# Nanobody substitutions against a Sphingomonas response regulator receiver protein

Target, a response regulator receiver protein from Sphingomonas: MPGRSVRERVLLVDSQDESRRALQLLLQGCGMDVRAFSSAAAAMAETMLEQIRTLLIARQLSDGDAIELLRRLAARGWRGRAILIAGESHAELDDAARDAGFAGVVKKPVGRLELLGALAR

Starting nanobody, numbered sequentially along the chain: QLQLVESGGGLVQAGGSMRLSCAASGFTISGSAGWHRQAPGKQRELVAKITAIGTTYDDSVKGRFTISRDNTKNTVYLQMNSLKVEDTAVYYCAAYHWGPDSVSKYWGQGTQVTVSS

The two are predicted to dock like this:
Amino acid sequence: MPGRSVRERVLLVDSQDESRRALQLLLQGCGMDVRAFSSAAAAMAETMLEQIRTLLIARQLSDGDAIELLRRLAARGWRGRAILIAGESHAELDDAARDAGFAGVVKKPVGRLELLGALAR
Amino acid sequence: QLQLVESGGGLVQAGGSMRLSCAASGFTISGSAGWHRQAPGKQRELVAKITAIGTTYDDSVKGRFTISRDNTKNTVYLQMNSLKVEDTAVYYCAAYHWGPDSVSKYWGQGTQVTVSS
């Protein structure tokens, strides 16, 4: 009985400080347990990967790109929902992201409704 | 300039093996990549795809074909084993490049694979 439900754990990776903080606050406001990192290397140090059901990864990171990070996490056995965070969202990007293994794309600046929609998929 | 170049096609006997290569020139393969084929009079169909999270195969080639990539050579491979006459087709490589401001899909010009009985 969830008088205190187990919170969904999210891995957030975004090298832009303002964007990362805003997304962390939005996700926490949605009841999520957020593990936020500013680089791919820092995210790869995550030790509780099996507890992470959702990845939010900024398209461009200071030390690589979202596709490479997704590949490395998947190679370590991660399974779940990956969402790409991008400065633009259009049909070509949406198609390419889905084809690469992302469940969806959210456009910066990320609004609450857009985020909830992406998390519901 | 910006292109995918397939190689490795040709004539092979049924039951034989062949490896196709697809090298990108002028850009880095950074998204998904895959192989499609088109037999005479038929539509182009997906054969195999490699993504960040795994590989996907058409049912007709599952267990016989293996897609792989070598990022240091900017190249995607298709290892084709236990070839059948029905595998005869032009094989096309396709790959995405994810740039900072854009994403583009590229196609190769194709390489003929002919499987004789």
């Amino acid at each position: 009985m969830p008088g205190r439900s187990v919170r969904e754990r999210v891995l957030l990776v975004d090298s832009q400080d303002e964007s990362r903080r805003a997304l962390q606050l939005l996700l926490q406001g949605c009841g999520m347990d957020v593990r936020a990192f500013s680089s791919a290397a820092a995210a790869m140090a995550e030790t509780m990967l099996e507890q992470i059901r959702t990845l939010l990864i900024a398209r461009q990171l200071s030390d690589g790109d979202a596709i490479e990070l997704l590949r490395r996490l998947a190679a370590r056995g991660w399974r779940g929902r990956a969402i790409l965070i991008a400065g633009e969202s259009h049909a070509e990007l949406d198609d390419a992201a889905r084809d690469a293994g992302f469940a969806g794309v959210v456009k910066k600046p990320v609004g609450r409704l857009e985020l909830l929609g992406a998390l519901a998929r | 300039q910006l292109q995918l170049v397939e190689s490795g096609g040709g004539l092979v006997q049924a039951g034989g093996s062949m490896r196709l290569s697809c090298a990108a020139s002028g850009f880095t393969i950074s998204g998904s990549a895959g192989w499609h084929r088109q037999a005479p009079g038929k539509q182009r169909e997906l054969v195999a795809k490699i993504t960040a999270i795994g590989t996907t195969y058409d049912d007709s080639v599952k267990g016989r074909f293996t897609i792989s990539r070598d990022n240091t050579k900017n190249t995607v491979y298709l290892q084709m084993n236990s070839l059948k006459v029905e595998d005869t087709a032009v094989y096309y490589c396709a790959a995405y490049h994810w740039g900072p401001d854009s994403v583009s899909k590229y196609w190769g010009q194709g390489t003929q694979v002919t499987v004789s009985s």

All structures and binding outcomes here are computed predictions, not measurements.

## The CDR loops and the target's helices

What happens to predicted binding when the binder carries S30D/Y96L?

Result: Binding probably deteriorates sharply. In the starting design, which serves as the parent, S30 in CDR1 only grazes target I67, while Y96 in CDR3 rests against target A96 and D99. The variant cannot be placed reliably on the target, and the effects of its two substitutions cannot be separated.

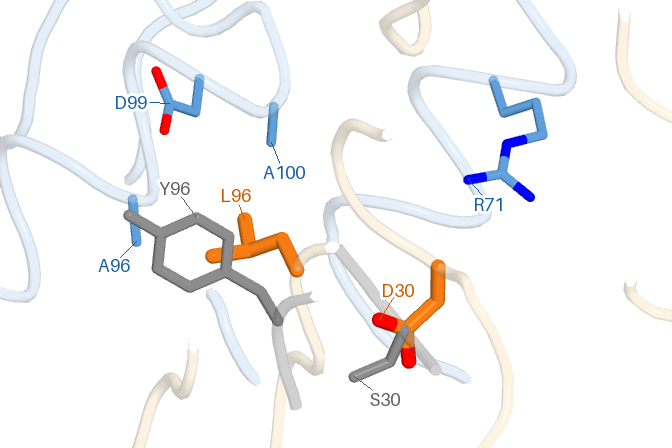
S30D/Y96L with target R71, A96, D99 and A100, showing old side chains in gray, new ones in orange and target residues in blue. These views use one predicted model apiece and draw its polar contacts as dashes; the text follows the consensus of the predictions, so the two can differ.

What is the expected effect of W98Y on binding?

Result: It is expected to diminish binding greatly. W98 in CDR3 contacts target R59 and a hydrophobic patch of I67, L84, L93, A96 and A97. With the smaller, more polar tyrosine, no dependable binding mode emerges in this parent.

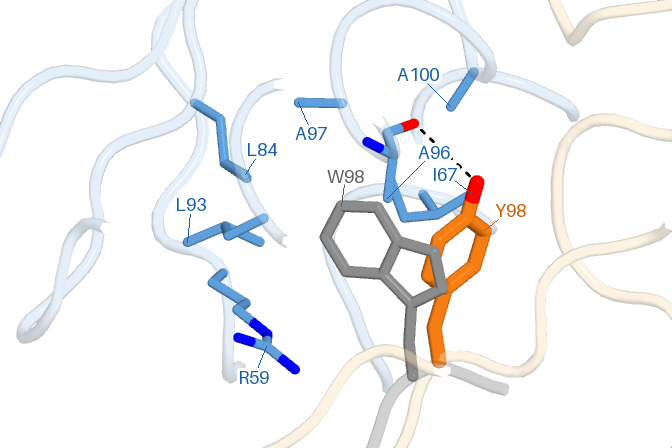
W98Y with target R59, I67, L84, L93, A96 and A97.

What happens to predicted affinity when S32K/A52Y is introduced?

Result: Predicted affinity falls steeply. In the parent, S32 in CDR1 touches target D99, while A52 in CDR2 sits against target L70 and R71 and shares a backbone hydrogen bond with A100. The variant's placement is uncertain. Tyrosine may crowd that close approach, but either substitution could be responsible.

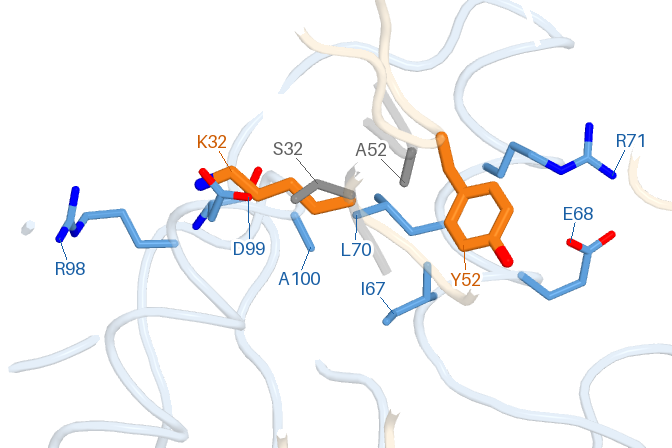
S32K/A52Y laid onto the parent's pose, with target L70, R71, D99 and A100.

Does S30Y/Y96R compromise predicted binding?

Result: No, it is predicted to strengthen it, and this variant becomes the parent. Where serine hardly reached the target, Y30 lies against target D65 and I67 and hydrogen-bonds to D65. Binder R96 keeps the contact with target A96 and forms salt bridges to E92 and D99, although binder S102 loses a backbone hydrogen bond to target R59. A positive charge plausibly suits this acidic stretch, but the gain belongs to the pair.

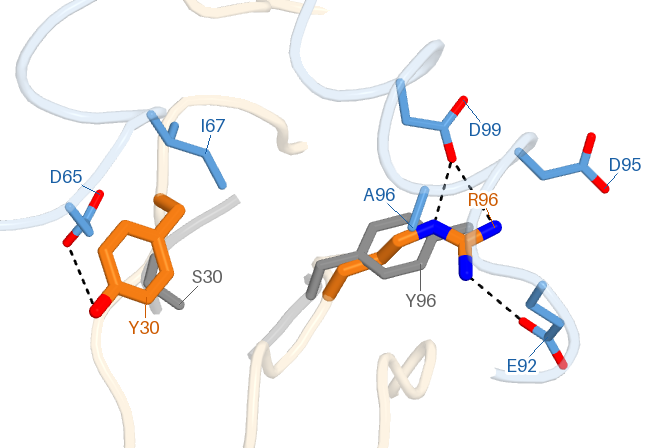
S30Y/Y96R with target D65, I67, E92, A96 and D99.

Does W98F hurt or help modelled binding?

Result: It hurts badly, and no convincing complex is predicted. Phenylalanine keeps the aromatic character, so that property alone seems insufficient to replace tryptophan on the hydrophobic patch.

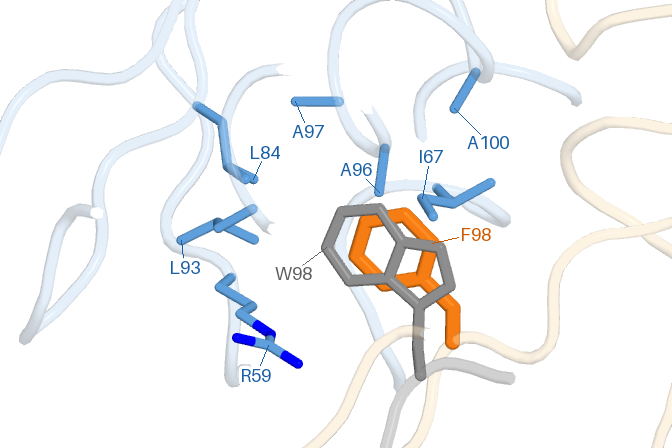
W98F with target R59, I67, L84, L93, A96 and A97.

## CDR2 and CDR3 around target D99 and A100

What happens to predicted binding when the binder carries T51N?

Result: Binding probably improves. T51 in CDR2 simply rests against target D99, whereas N51 hydrogen-bonds to the backbone of D99 and touches A100. The amide likely suits the backbone groups exposed at the end of this helix. The parent now carries S30Y/T51N/Y96R.

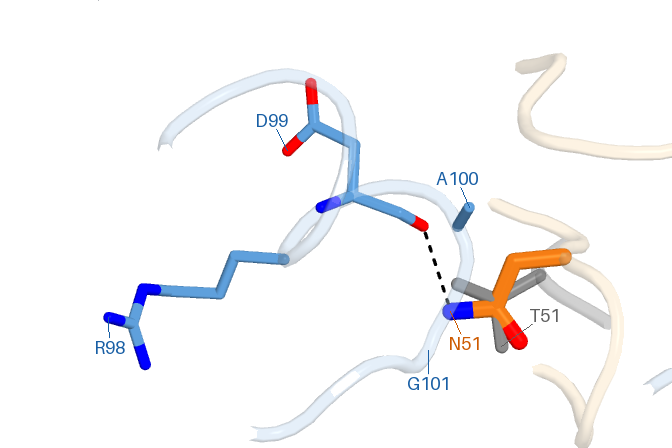
T51N with target R98, D99, A100 and G101.

What is the expected effect of A52H on binding?

Result: It is expected to diminish binding. Histidine keeps the contact with target R71 and reaches I67, but gives up L70 and the backbone hydrogen bond to A100. The ring may hold CDR2 away from a surface that alanine approaches closely.

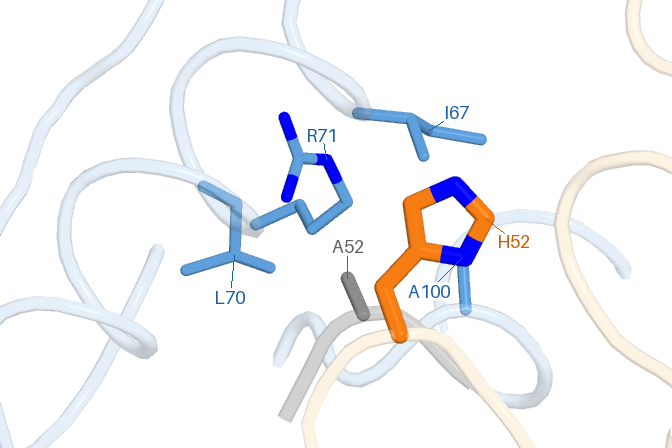
A52H with target I67, L70, R71 and A100.

What happens to predicted affinity when W98F is introduced into the parent that carries N51?

Result: Predicted affinity falls. Phenylalanine retains contacts with target R59, I67, L84, L93 and A96, but loses D65 and A97. The smaller ring apparently covers the site less completely.

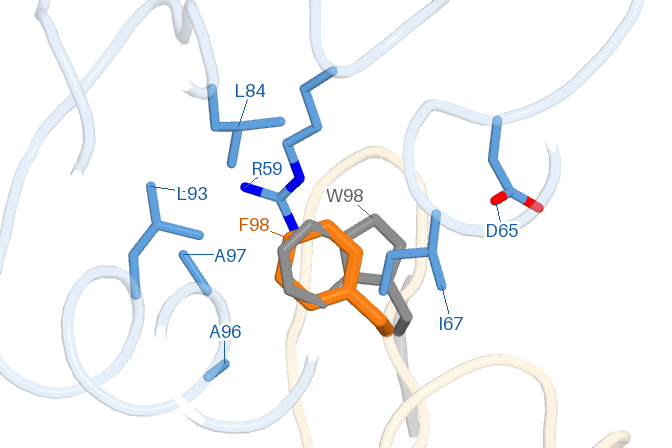
W98F with target R59, D65, I67, L84, L93, A96 and A97.

Does R96M/W98F compromise predicted binding?

Result: Yes, predicted binding is severely compromised. Uncharged M96 still touches target A96 but loses both salt bridges, and F98 reaches only target I67 and A96. A new hydrogen bond from binder S32 to target D99 does not compensate. The drop exceeds that for W98F alone, suggesting that the arginine matters.

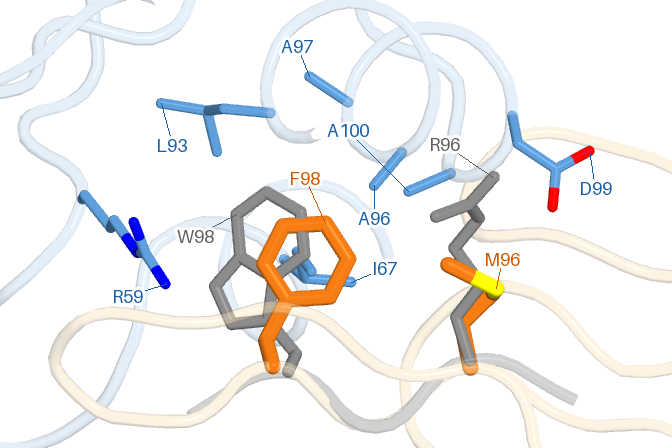
R96M/W98F with target I67, L93, A96, A97 and D99.

Does A52D/R96D hurt or help modelled binding?

Result: It hurts greatly, leaving no reliable model of the complex. Aspartate at binder position 96 would probably repel target E92 and D99, the arginine's partners, while D52 puts a charge where alanine meets target L70. Either substitution or both could account for the loss.

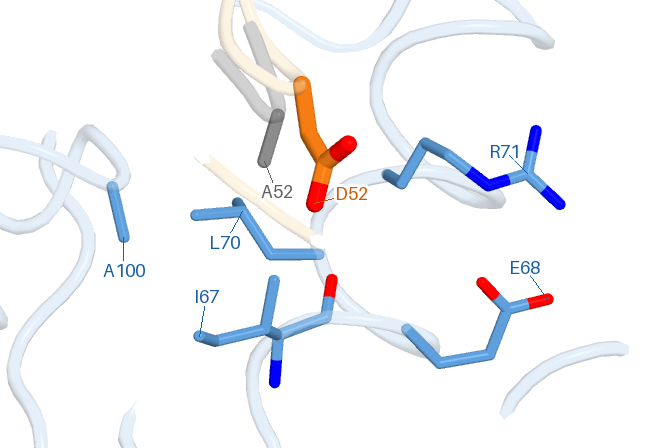
A52D laid onto the parent's pose, with target E68, L70, R71 and A100.

What happens to predicted binding when the binder carries R96K?

Result: Binding probably deteriorates sharply. Lysine keeps the salt bridge to target D99, but loses the one to E92 and the contacts with D95 and A96. Binder V103 also loses touch with target E92. Positive charge alone appears insufficient, perhaps because spanning both acids takes arginine's longer reach and broad guanidinium group.

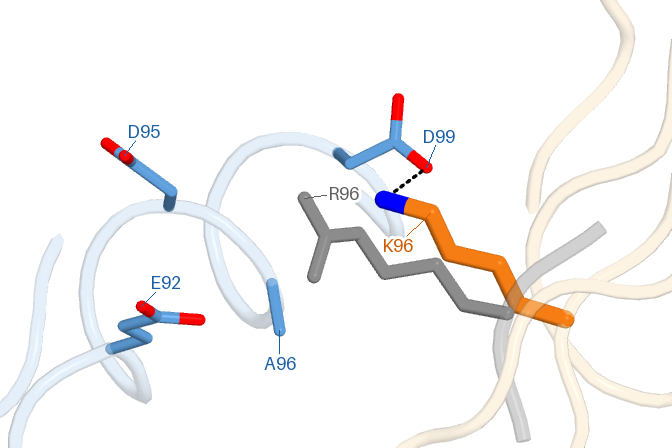
R96K with target E92, D95, A96 and D99.

What is the expected effect of N51H on binding?

Result: It is expected to diminish binding. Histidine lies against target A100 and G101 but lacks asparagine's hydrogen bond to the D99 backbone. Although the ring is polar, its geometry probably suits that bond less well.

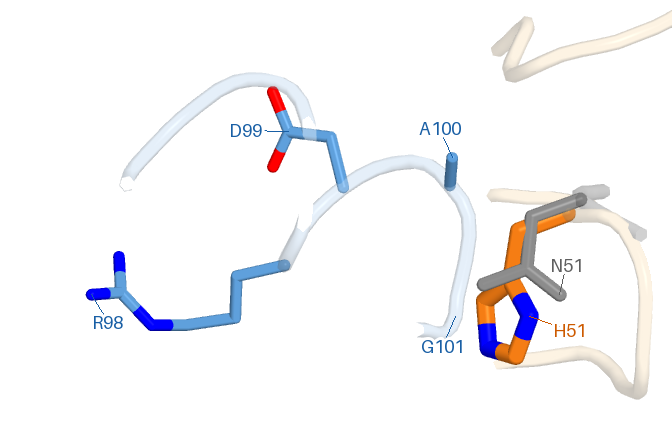
N51H with target D99, A100 and G101.

What happens to predicted affinity when A52I is introduced?

Result: Predicted affinity falls. Isoleucine preserves alanine's contacts, including the backbone hydrogen bond, and adds target I67, so the local contacts do not explain the decline. Binder W98 does lose its contact with target R59, hinting that the added bulk shifts the fit elsewhere.

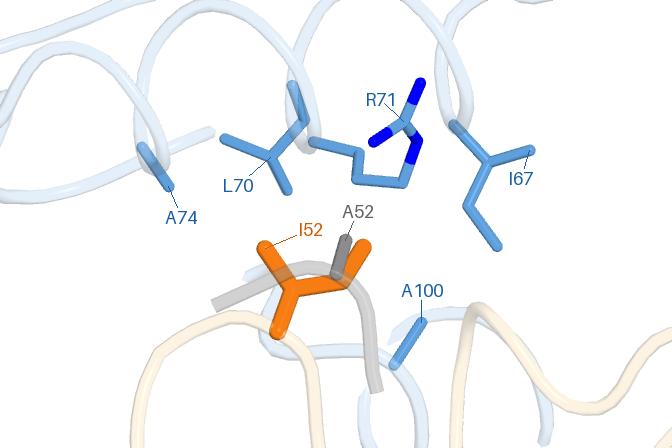
A52I with target I67, L70, R71, A74 and A100.

Does N51I/W98F compromise predicted binding?

Result: Yes, predicted binding suffers heavily, and the binder has no trustworthy placement. The isoleucine side chain cannot hydrogen-bond to the backbone of target D99, which plausibly compounds the cost already seen for W98F.

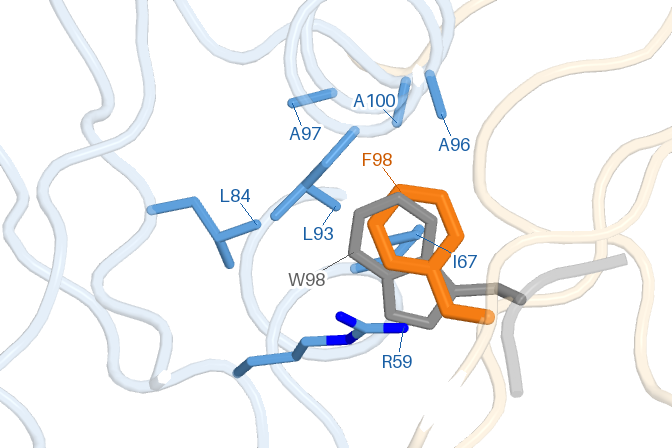
W98F with target R59, I67, L84, L93, A96 and A97.

## CDR1 and CDR3 near target I67 and R59

Does Y30D hurt or help modelled binding?

Result: Neither; predicted binding is about the same, and the parent keeps Y30. In this parent the tyrosine lies against target I67 and E68, whereas aspartate only brushes I67. These contacts seem dispensable, which points to position 96 as the likelier driver in both S30D/Y96L and S30Y/Y96R.

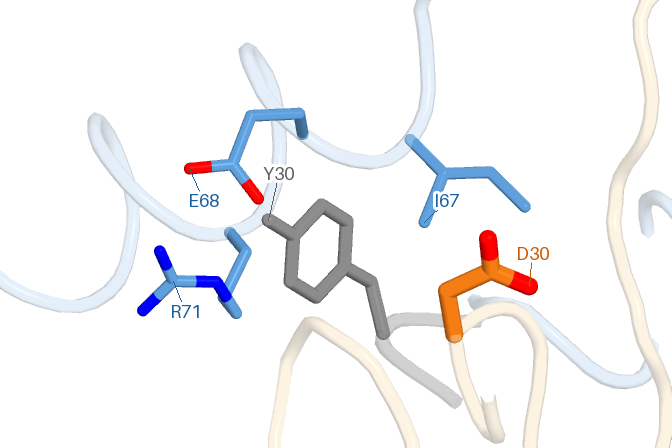
Y30D with target I67, E68 and R71.

What happens to predicted binding when the current parent carries W98Y?

Result: Binding probably stays level, and W98 is retained. Tyrosine keeps target I67 and A96 and loses R59, D65, L84, L93 and A97, but gains A100 and a hydrogen bond to the A96 backbone. That bond, which a phenylalanine side chain cannot make, may offset the lost packing. The same substitution is very costly in the starting design, so its effect appears to depend on the surrounding binder residues.

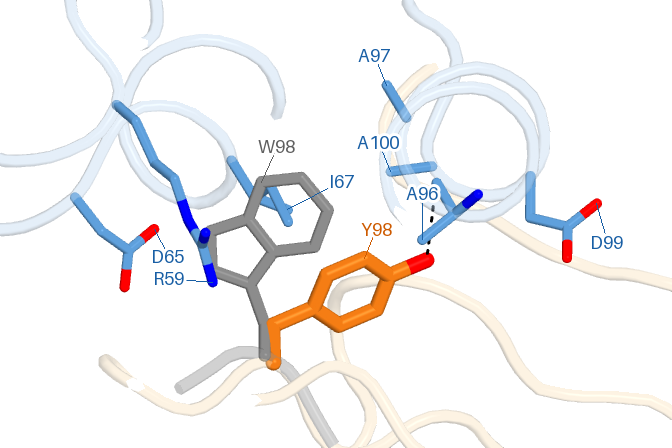
W98Y with target R59, I67, A96, A97 and A100.

What is the expected effect of S102G on binding?

Result: It is expected to have essentially no effect, and the parent is unchanged. Serine and glycine at this CDR3 position both merely skim target R59, so the side chain probably contributes little.

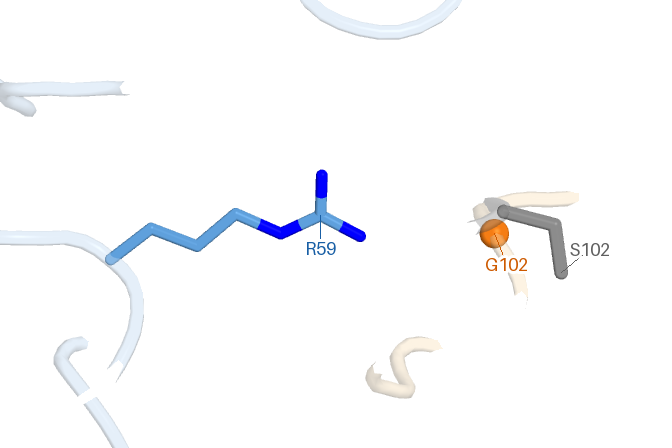
S102G with target R59.

## CDR1 and CDR2 beside target D99

What happens to predicted affinity when S32Y is introduced?

Result: Predicted affinity rises substantially, and this variant becomes the parent. Tyrosine touches target D99 just as serine does, so the changes in contact lie elsewhere. Binder R96 gains packing against target D99, binder W98 reaches target A100, and binder K105 replaces K49 in a salt bridge to D99. The larger ring may help settle CDR3 against this helix.

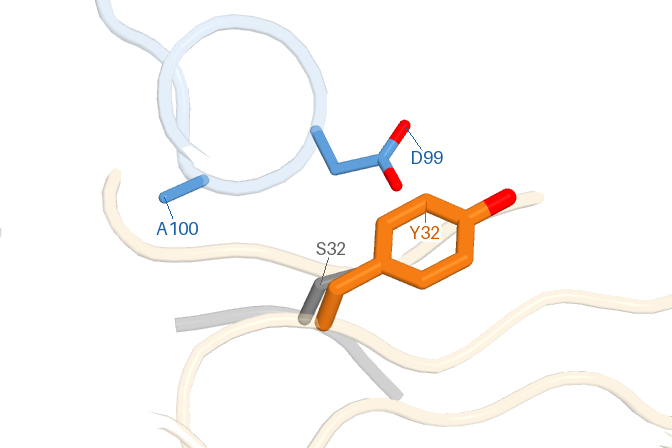
S32Y with target D99 and A100.

Does N51Y compromise predicted binding?

Result: Yes, predicted binding is severely compromised. Tyrosine touches target A100 and G101 but loses both the packing against D99 and the hydrogen bond to its backbone. The newly gained packing of binder R96 on target D99 and of binder W98 on target A100 also disappears. As with histidine, a ring seems a poor replacement for the compact amide.

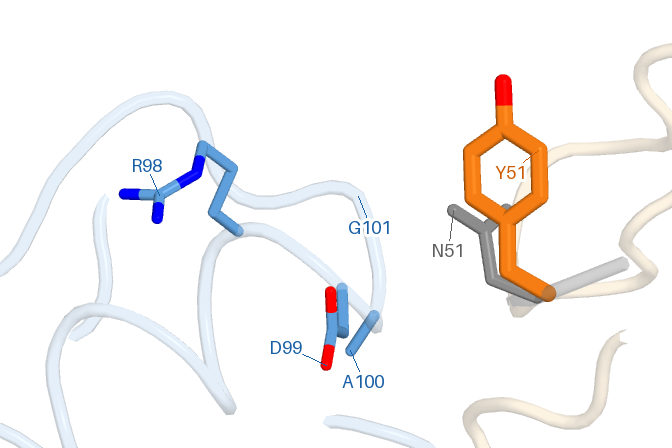
N51Y with target R98, D99, A100 and G101.

## The whole interface

The best design carries S30Y/S32Y/T51N/Y96R. It is predicted to bind far better than the starting nanobody, and its interface is modelled with confidence.

Final nanobody: QLQLVESGGGLVQAGGSMRLSCAASGFTIYGYAGWHRQAPGKQRELVAKINAIGTTYDDSVKGRFTISRDNTKNTVYLQMNSLKVEDTAVYYCAARHWGPDSVSKYWGQGTQVTVSS

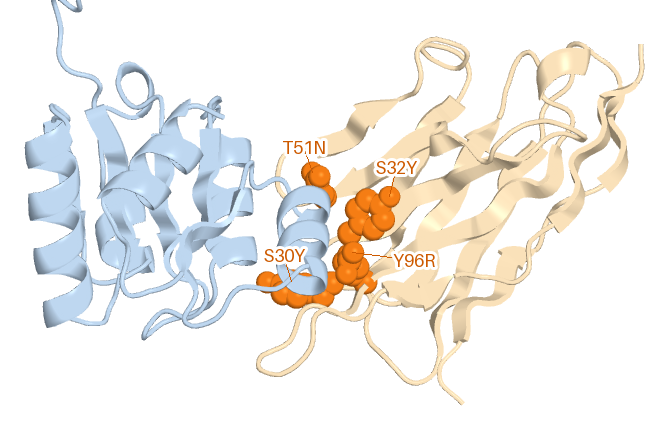
The final complex, with the target in pale blue, the binder in pale orange and side chains that differ from the start as orange spheres.

The predictions favor a binder that covers the target's hydrophobic patch and surrounds nearby D99. In CDR3, that means arginine at 96 to bridge target E92 and D99, and tryptophan at 98 to lie across target I67, L84, A96 and A97. Tyrosine matches tryptophan there in the S30Y/T51N/Y96R background, though not in the starting design. In CDR1, tyrosine at 32 is strongly favored beside target D99. In CDR2, the preference is for asparagine at 51, bonded to the backbone of target D99, and a small alanine at 52, close to target L70, R71 and A100.

Binder positions 30 and 102 appear more tolerant. The predictions argue against phenylalanine at 98, rings at 51, bulkier side chains at 52, and replacing the arginine at 96, even with lysine.